A walk through a designed minibinder on an IS200-like transposase domain

The target is a Transposase IS200-like domain-containing protein from Bacteria, and the sequence used here may be only one domain of it. Transposases of this family cut and rejoin DNA to move mobile genetic elements. The binder is a 68-residue minibinder built from three helices. Every complex described here was modelled, and every binding effect was predicted by scoring those models; nothing was measured at the bench.

Target sequence: MNMPRRTLDSDTYYHVYNRGYNKQTLFYKNHDYERFLNKLIDLKPAYKSLSIKCFCVLPNHFHLLLIDIASENHPGMTISKFMNRLQVAYARYFSERYGSKLNPGLKSPVFEGRFKAKEVLDEAYLSQLVNYIEGNAVKHEIVSDIKHWPYTSWEPGKTFSLEKDFFADFD

Starting binder sequence: DEEDFDPETRLYLRFLRRVFPHNPALARKYAEIYKNLSPEERERARENLRALLEIAREFGGEDDEELR

Predicted starting complex, target first:
């Protein structure tokens, strides 16, 4: 069943996240994280107005902070299209790699429904949200020190900046 | 210290520690900011913190702590 994509406003920050269907693990091995992040990188050139402000990819969920910086007014479909392509691609990879082990003889969703997207209109909240996202692997006790989690936008010695665009080599 | 905070700010800090259990210094910095906010700004800060707490609960936040 094909549902219409959500319109997510340009020039608005969105906290975008999802998790595995029924709380399943999405990323078992380093290659799984790399596949997800490499697809994100590969898609970026097709979505040049999209800026990825921060992210963290965790065993059973991910968080992104996104904004579609429009140089001209256009329908707010960029974030929805980007996220749909990213999730479809990863779901296919995941199902091919793990599908028979998790649900033998039955195909089930990879993600828990459609991605969530929450508007971020408050600059103070934005700052708190970035620290929450980038500290998430430590918060969940996956690692004891933030520098030991490679699947995050956090970098040593850098302060978050609203002007930063991760993967900016596509701009 | 916490004894320098009014009761409302101390409550806010308690919930900040749930969001940032691994970084007590960061939680204290946010409480210091909250202490100096107007009543309207404090209300927005509480709404923001509630949003973060809700998200944290979704992803394995096993929070048995009491709600106020």
């Amino acid at each position: 069943m094909n549902m219409p994509r959500r319109t997510l406003d340009s020039d608005t920050y969105y906290h975008v996240y999802n998790r595995g269907y029924n709380k399943q693990t999405l990323f078992y091995k380093n290659h799984d994280y790399e596949r997800f992040l490499n697809k994100l990188i590969d898609l970026k050139p097709a979505y040049k107005s999209l800026s990825i402000k921060c992210f963290c990819v965790l065993p059973n969920h991910f968080h992104l902070l996104l904004i579609d910086i429009a140089s001209e007014n256009h329908p707010g479909m960029t974030i929805s299209k980007f996220m749909n392509r990213l999730q479809v691609a990863y779901a296919r990879y995941f199902s091919e790699r793990y599908g028979s082990k998790l649900n033998p003889g039955l195909k089930s969703p990879v993600f828990e429904g459609r991605f969530k997207a929450k508007e971020v209109l408050d600059e103070a909240y934005l700052s708190q949200l970035v620290n929450y996202i980038e500290g998430n692997a430590v918060k969940h006790e996956i690692v004891s020190d933030i520098k030991h989690w490679p699947y995050t936008s956090w970098e040593p010695g850098k302060t978050f900046s609203l002007e930063k665009d991760f993967f900016a080599d596509f701009d | 210290d916490e004894e320098d905070f009014d009761p409302e700010t101390r409550l806010y800090l308690r919930f900040l520690r749930r969001v940032f259990p691994h970084n007590p210094a960061l939680a204290r910095k946010y409480a210091e900011i909250y202490k100096n906010l107007s009543p309207e700004e404090r209300e927005r800060a509480r709404e923001n913190l509630r949003a973060l707490l809700e998200i944290a609960r979704e992803f394995g936040g096993e929070d048995d702590e009491e709600l106020r």

In the starting model, the third helix of the binder did much of the work. Its Leu52 reached target residues Tyr125, Gln128, Leu129 and Tyr132, while Ile55 and Ala56 lay against Tyr132, with Ile55 also touching His15. Nearer the start of that helix, Asn48 hydrogen-bonded to the target's Asp122. Towards its end, Phe59 sat among Tyr17, Arg19, His61 and His63, target residues on strands. The loop after the first helix placed Phe20, Pro21 and His22 along the target helix containing Asn131, Val138 and Lys139, and Tyr30 on the second helix hydrogen-bonded to Asn131. Each mutant below was built on the running best, meaning the best design up to that point, and replaced it only if it was predicted to be better.

The first mutant carried two neighbouring swaps on the third helix, E58Y and F59N. Their outcome for engagement of the target was predicted to be no clear change, so the starting design remained the running best. Glu58 had offered only a backbone hydrogen bond to the target's Arg19. Tyr58 kept that bond, lay against Tyr17 and Arg19, and added a hydrogen bond to Lys116. Asn59, by contrast, touched only His61, where Phe59 had touched four residues. A plausible reading is that the larger aromatic at 58 made up for the aromatic lost at 59, but the two were not tested apart.

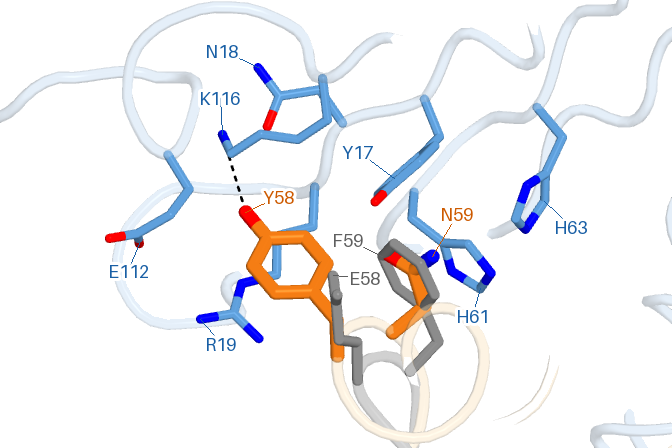
Close-up of E58Y and F59N, with the old side chains in gray, the new ones in orange and target residues including Tyr17, Arg19, His61 and Lys116 in blue. The close-ups each come from a single predicted structure, whose polar contacts are dashed; the text counts only contacts that most of the models share.

The next mutant combined F20Y, in the loop, with I33E, on the second helix. Predicted outcome of the pair: stabilizes the complex with the target, and the mutant became the running best. Tyr20 still lay against the target's Asn131 and Tyr132, as Phe20 had, and its side chain added a hydrogen bond to the backbone of Gln128. Position 33 had no steady contact with the target before or after. Tyrosine keeps phenylalanine's ring and adds a polar hydroxyl, which may account for the gain, although I33E cannot be ruled out as a contributor.

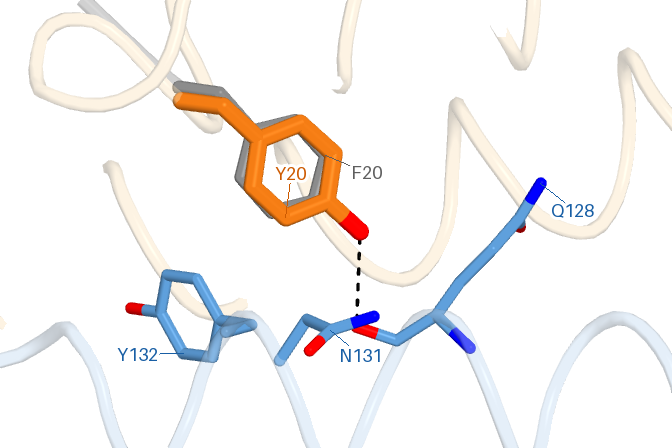
Close-up of F20Y, with target residues Gln128, Asn131 and Tyr132.

R44G and I55Q were then made together on the third helix. The pair was predicted to weaken binding by a large margin, and the running best stayed as it was. Arg44 had been in contact with the target's Asp122, and Ile55 with His15, Lys118 and Tyr132. Neither replacement kept a steady contact, and the whole binder moved to a different placement. Glycine has no side chain to offer, and glutamine is polar where isoleucine was greasy, so either swap could have contributed; this mutant does not say how much each mattered.

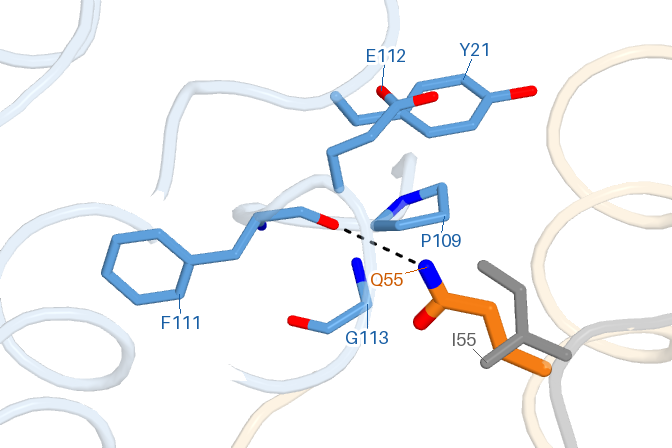
Close-up of I55Q, with the old binder laid onto the new pose and target residues including Tyr21, Pro109, Phe111 and Glu112.

A56V was a single swap, in the middle of the third helix's contact face. Its outcome for engagement of the target was a predicted improvement, and valine was carried forward. Ala56 had reached only the target's Tyr132; Val56 touched both Tyr132 and Lys139. His22 also came into contact with Lys139, while Val19 and Leu52 lost their contacts with Tyr132. The likely reason is size: valine gives a little more nonpolar surface than alanine.

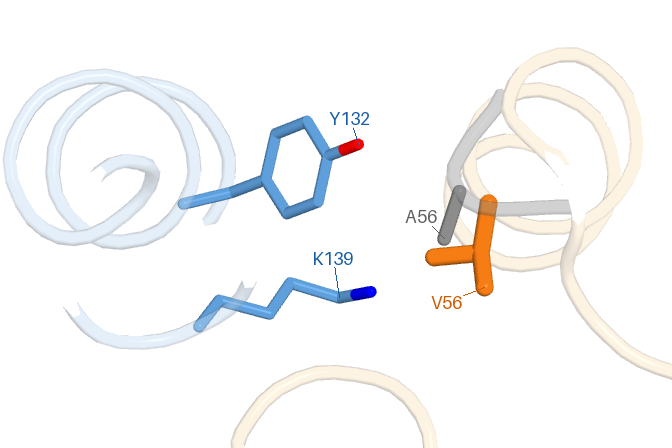
Close-up of A56V, with target residues Tyr132 and Lys139.

R10K and K29R, on the first and second helices, exchanged one positively charged side chain for another. Predicted outcome of the two swaps: leaves the complex with the target essentially unchanged. They were not carried forward. Neither position had a steady contact with the target before or after, and the charge was preserved at both, so a flat result is what one would expect.

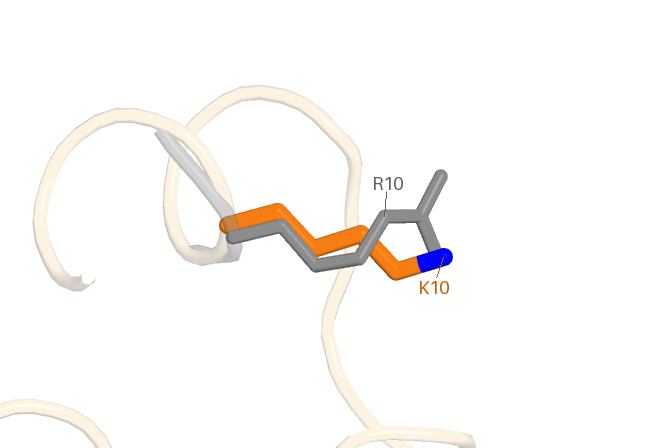
Close-up of R10K, where no target residue is close enough to be drawn.

N48F and F59L came next, at opposite ends of the third helix's contact face. Together they were predicted to weaken binding plainly, and the running best was kept. Asn48 had hydrogen-bonded to the target's Asp122 and lain against Tyr125. Phe48 lost that bond but spread over Tyr125, Gln128 and Leu129, and Leu52 gave up its contacts with Tyr125 and Leu129. Leu59 held on to Tyr17, Arg19 and His61 but not His63. The lost polar partner for Asp122 may be part of the cost, but the swap at 59 was never separated from it.

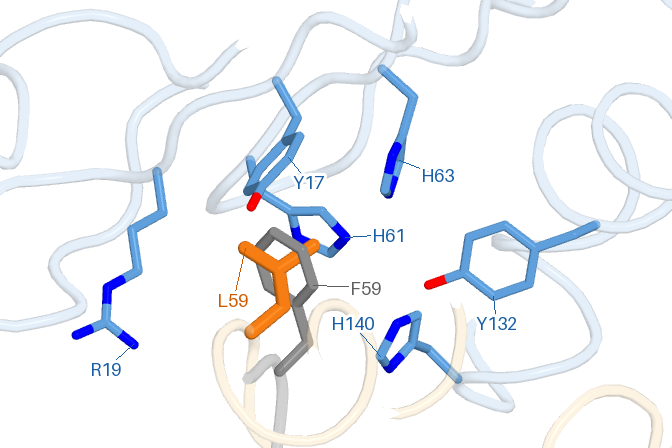
Close-up of F59L, with target residues including Tyr17, Arg19, His61 and His63.

I55A trimmed a single side chain on the third helix. Its outcome for engagement of the target was a large predicted loss, and isoleucine was retained. Ile55 had touched the target's His15 and Tyr132; Ala55 kept only Tyr132. Nearby, Asn48 lost its hydrogen bond to Asp122, and Ala51 and Leu52 both lost Tyr125. Because this swap stood alone, the loss can be assigned to it, and alanine's small size is the simplest explanation.

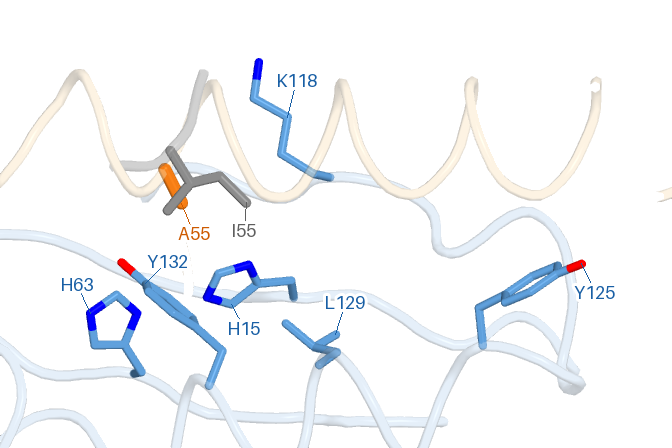
Close-up of I55A, with target residues including His15, Lys118, Tyr125 and Tyr132.

R18K, on the first helix, was paired with Y34F, on the second. Predicted outcome of the pair: leaves the complex with the target about as it was, so neither swap was kept. Residue 18 brushed the target's Lys139 only lightly as either arginine or lysine, and residue 34 had no steady contact in either form. Tyr12 gained a hydrogen bond to Gln128, with no visible benefit to the prediction. Both swaps were mild and lay away from the main contacts.

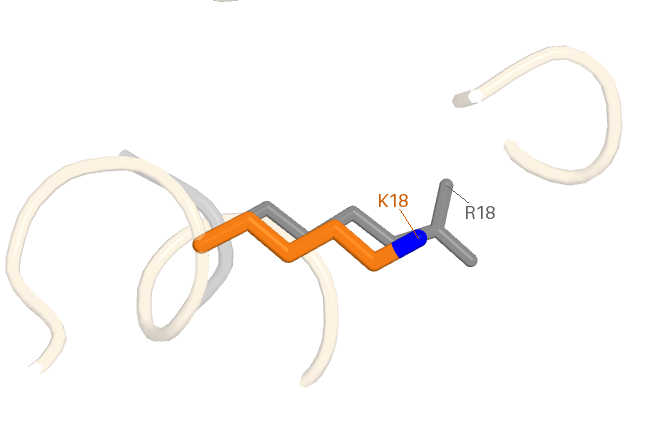
Close-up of R18K, where no target residue is close enough to be drawn.

H22V changed one residue in the loop between the first two helices. It was predicted to weaken binding plainly, and histidine stayed in the running best. His22 had touched the target's Val138 and Lys139, whereas Val22 touched only Val138. Valine is smaller than histidine and lacks its polar ring, which may be why the contact with Lys139 was lost.

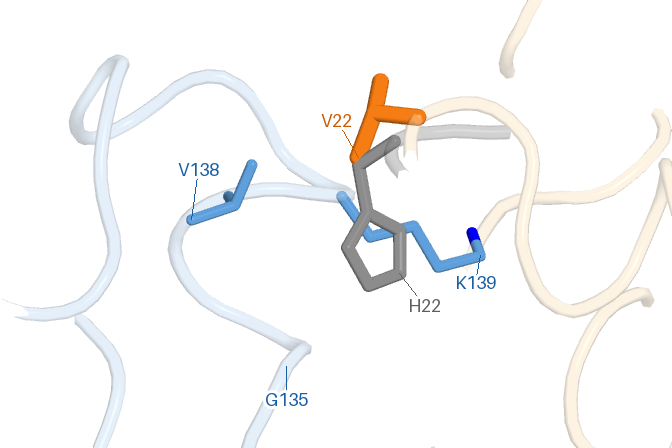
Close-up of H22V, with target residues Gly135, Val138 and Lys139.

E47A and A51H sat one turn apart on the third helix. The outcome of this pair for engagement of the target was a plain predicted loss, and the running best did not change. Residue 47 had no steady contact with the target as glutamate or alanine. Ala51 had rested against Tyr125, but His51 only grazed it, even as Val19 and Leu52 each gained contact with Tyr132. The weaker contact at 51 fits the result, though E47A was never tested alone.

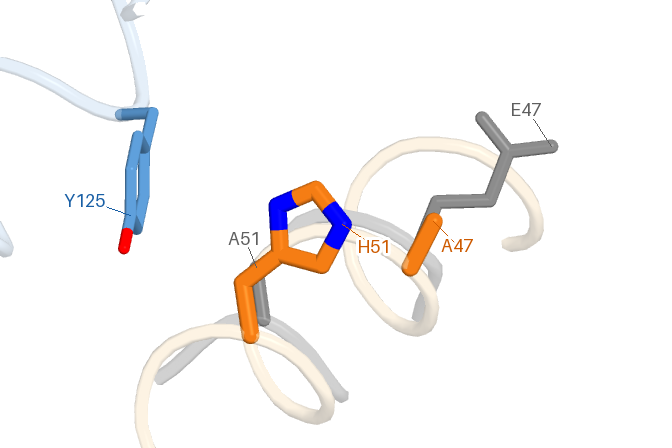
Close-up of A51H and E47A, with target residue Tyr125.

R10K returned, this time with L11Y beside it on the first helix. Predicted outcome of the pair: stabilizes the complex with the target, and both swaps were carried forward. Neither position had a steady contact with the target before or after. The one recorded gain lay elsewhere, where Leu52 regained Tyr132. R10K had made no clear difference when paired with K29R, which draws attention to L11Y, but the contacts do not explain how either residue would help.

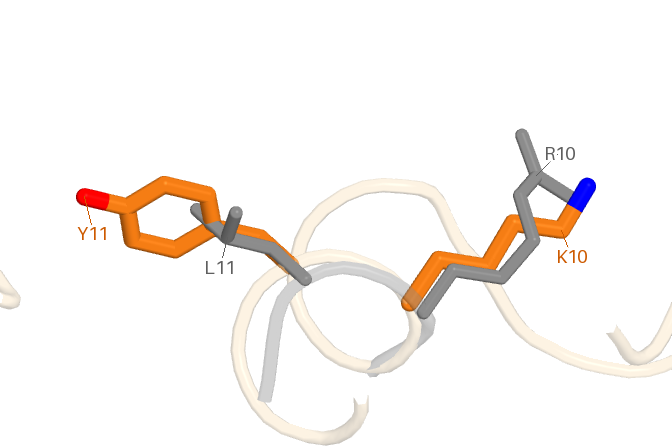
Close-up of R10K and L11Y, where no target residue is close enough to be drawn.

V56R and E58K put two positive charges on the third helix. They were predicted to weaken binding by a large margin, and the running best stood. Val56 had touched the target's Tyr132 and Lys139. Glu58 had hydrogen-bonded to Tyr17 and kept its backbone bond to Arg19. The model gave no trustworthy placement for the mutant, so its new contacts cannot be read. With Lys139 near 56 and Arg19 near 58, charge repulsion is a reasonable suspicion, though not a demonstrated cause.

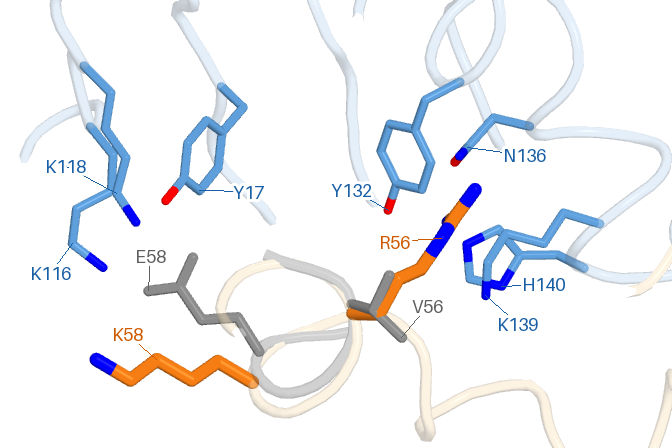
Close-up of V56R and E58K, with the mutant laid onto the earlier design's pose and target residues including Tyr17, Lys116, Tyr132 and Lys139.

E54L replaced a single charged residue on the third helix. Its outcome for engagement of the target was a large predicted loss, and glutamate was kept. Glu54 had made only a light contact with the target's Lys118, and the modelled mutant could not be placed reliably. Leucine removes a negative charge near a positive one, which may matter, but so slight a contact hardly accounts for so large a drop.

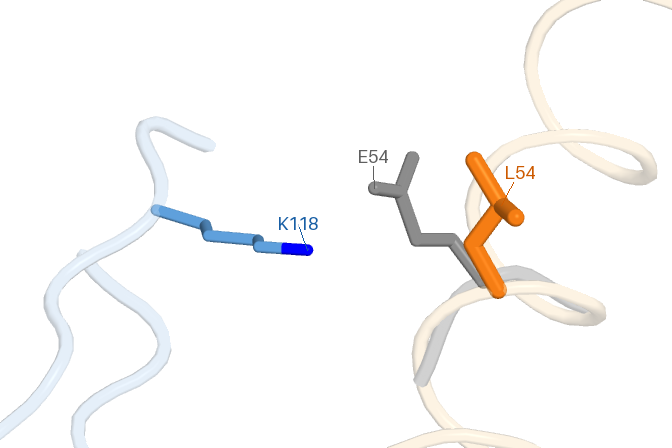
Close-up of E54L, with the mutant laid onto the earlier design's pose and target residue Lys118.

A51K tested position 51 by itself. Predicted outcome of the swap: leaves the complex with the target much the same, and alanine remained. Lys51 still lay against the target's Tyr125, as Ala51 had, and Leu52 gained contact with Gln128. The likely point is that lysine's long carbon chain can rest on an aromatic ring much as alanine does, so this position tolerates some size and charge.

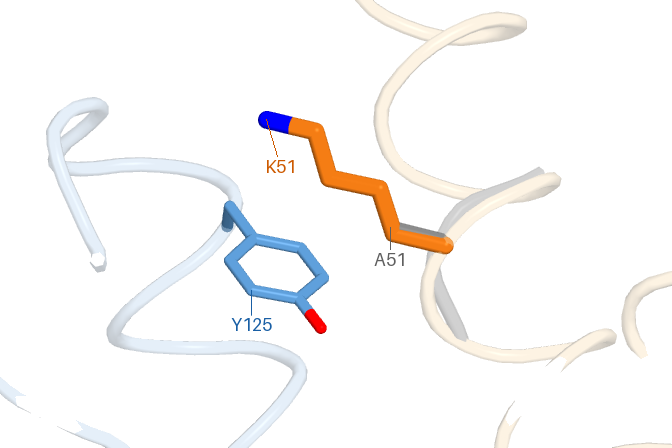
Close-up of A51K, with target residue Tyr125.

L52V and E58V were made together on the third helix. The two were predicted to weaken binding by a large margin, and neither was kept. Leu52 had touched the target's Tyr125, Leu129 and Tyr132, and Glu58 had bonded to Tyr17. The mutant had no dependable modelled placement. Valine is shorter than leucine and cannot hydrogen-bond as glutamate does, so both swaps removed something useful, in unknown proportions.

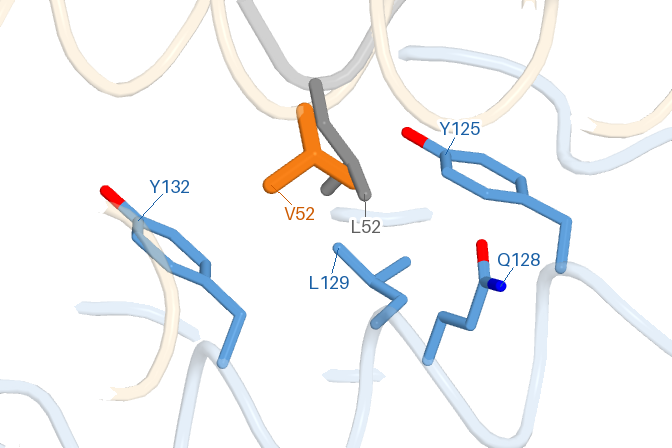
Close-up of L52V, with target residues Tyr125, Gln128, Leu129 and Tyr132.

N48Q was joined with E58L, again on the third helix. Their outcome for engagement of the target was a large predicted loss, and the running best went on unchanged. Gln48 kept its contact with the target's Tyr125 but exchanged the hydrogen bond to Asp122 for one to the backbone of Leu121. Leu58 touched Tyr17 and Arg19 and kept the backbone bond to Arg19, but lost the side-chain bond to Tyr17. Ala51, Leu52 and Ile55 each lost a contact as well. Leucine's lack of a polar group may be part of the cost; the share owed to Gln48 is unknown.

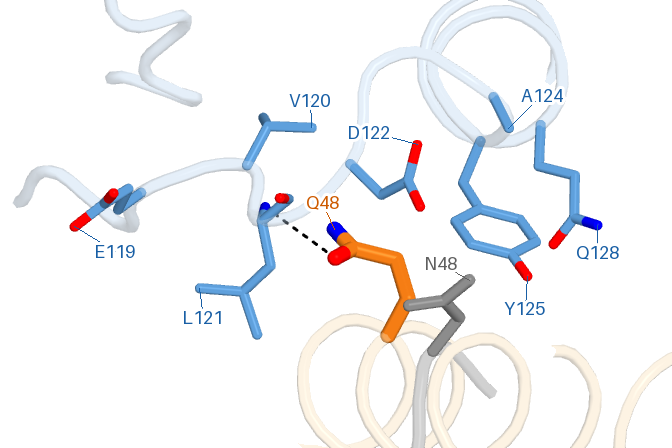
Close-up of N48Q, with target residues including Leu121, Asp122, Tyr125 and Gln128.

L52R brought a long, charged side chain to the centre of the third helix, alongside E58V. Predicted outcome of the pair: strongly destabilizes the complex with the target, so the running best was retained. Leu52's neighbours were the target's Tyr125, Leu129 and Tyr132, and Glu58 had its bond to Tyr17. No reliable placement emerged for the mutant. A positive charge suits a largely nonpolar spot poorly, but E58V was present here too.

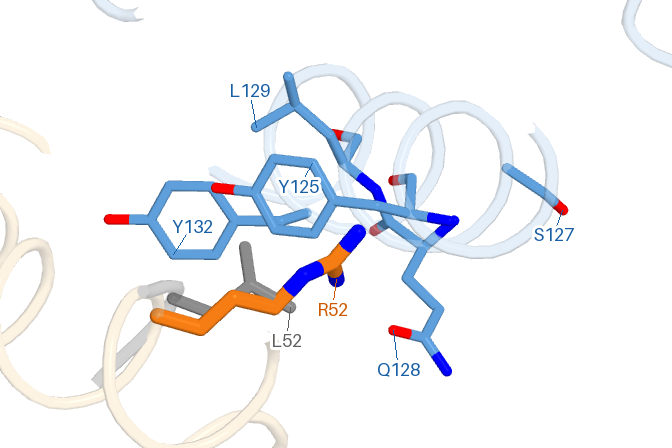
Close-up of L52R, with the mutant laid onto the earlier design's pose and target residues including Tyr125, Gln128, Leu129 and Tyr132.

Y12L, on the first helix, was combined with L52F, on the third. The pair was predicted to weaken binding by a large margin, and neither swap was adopted. Tyr12 had only brushed the target's Gln128, and Leu12 had no steady contact. Phe52 touched the same three residues as Leu52, yet Tyr20 lost its hydrogen bond to the backbone of Gln128 and Tyr30 lost its bond to Asn131. Phenylalanine's bulk may have disturbed these neighbours, though Y12L could also have contributed.

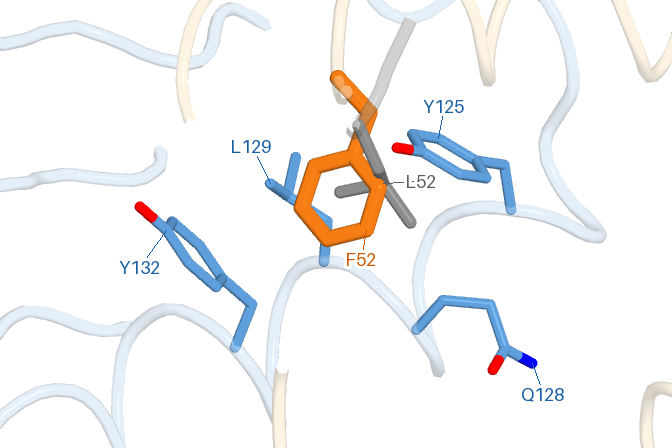
Close-up of L52F, with target residues Tyr125, Gln128, Leu129 and Tyr132.

L52Q and F59D placed polar side chains at two greasy positions on the third helix. The outcome of the two for engagement of the target was a large predicted loss, and the running best was left in place. Leu52 had contacted the target's Tyr125, Leu129 and Tyr132, and Phe59 had contacted Tyr17, Arg19, His61 and His63. The mutant could not be placed with confidence. Swapping nonpolar surface for polar or charged groups at both sites is a likely reason, without showing which site cost more.

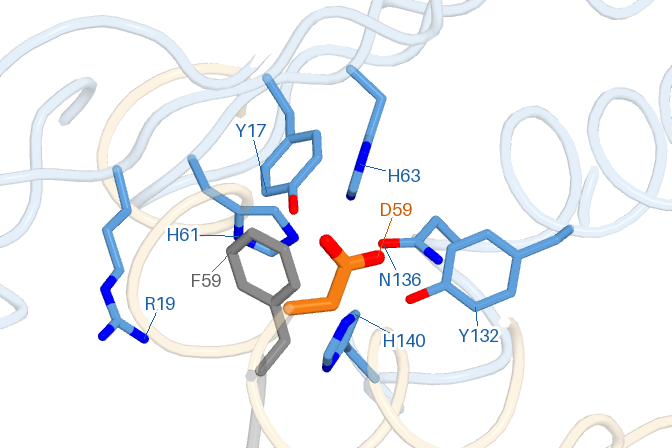
Close-up of F59D, with the mutant laid onto the earlier design's pose and target residues including Tyr17, Arg19, His61 and His63.

That was the last mutant. The overall best was the design carrying F20Y, I33E, A56V, R10K and L11Y, predicted to be far better than the starting design.

Final binder sequence: DEEDFDPETKYYLRFLRRVYPHNPALARKYAEEYKNLSPEERERARENLRALLEIVREFGGEDDEELR

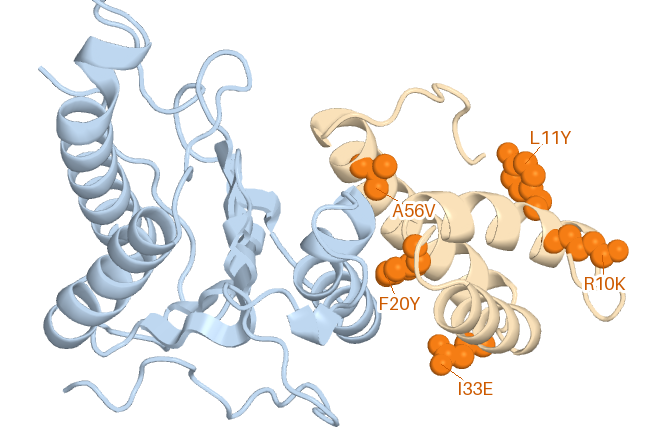
The whole final complex, with the target in pale blue, the binder in pale orange and the side chains that differ from the start as orange spheres.

Taken together, the predictions favor a binder whose third helix presents a nonpolar face to the target's Tyr125, Leu129 and Tyr132. Position 55 gives the clearest lesson: isoleucine is favored, and trimming it to alanine alone was costly. Leucine is favored at 52, where valine, phenylalanine, arginine and glutamine all came with large losses, though always beside another swap. At 56, a small nonpolar residue suits the site, with valine favored over alanine, and arginine appeared only in a poor pair.

Around that face, the predictions favor polar groups in particular places. Asparagine at 48 pairs with the target's Asp122, and His22 reaches Lys139. Tyrosine at 20 combines a ring with a hydrogen bond, though its benefit was not isolated. Glutamate at 54 is worth keeping even though its contact is slight. At 58, glutamate or perhaps tyrosine looks acceptable, since both can hydrogen-bond; valine, leucine and lysine appeared only in pairs that did badly. Phenylalanine at 59 has the broadest contacts, and its replacement by asparagine was tolerated only alongside Tyr58.

Position 51 is more forgiving, accepting lysine as well as alanine, while histidine did worse in a pair. The main things to avoid are shortening Ile55, disturbing Leu52, and adding positive charge near the target's Lys139 and Arg19, with the last two resting on combined swaps. The gain that came with Lys10 and Tyr11 is a reminder that a prediction can improve without any contact to explain it.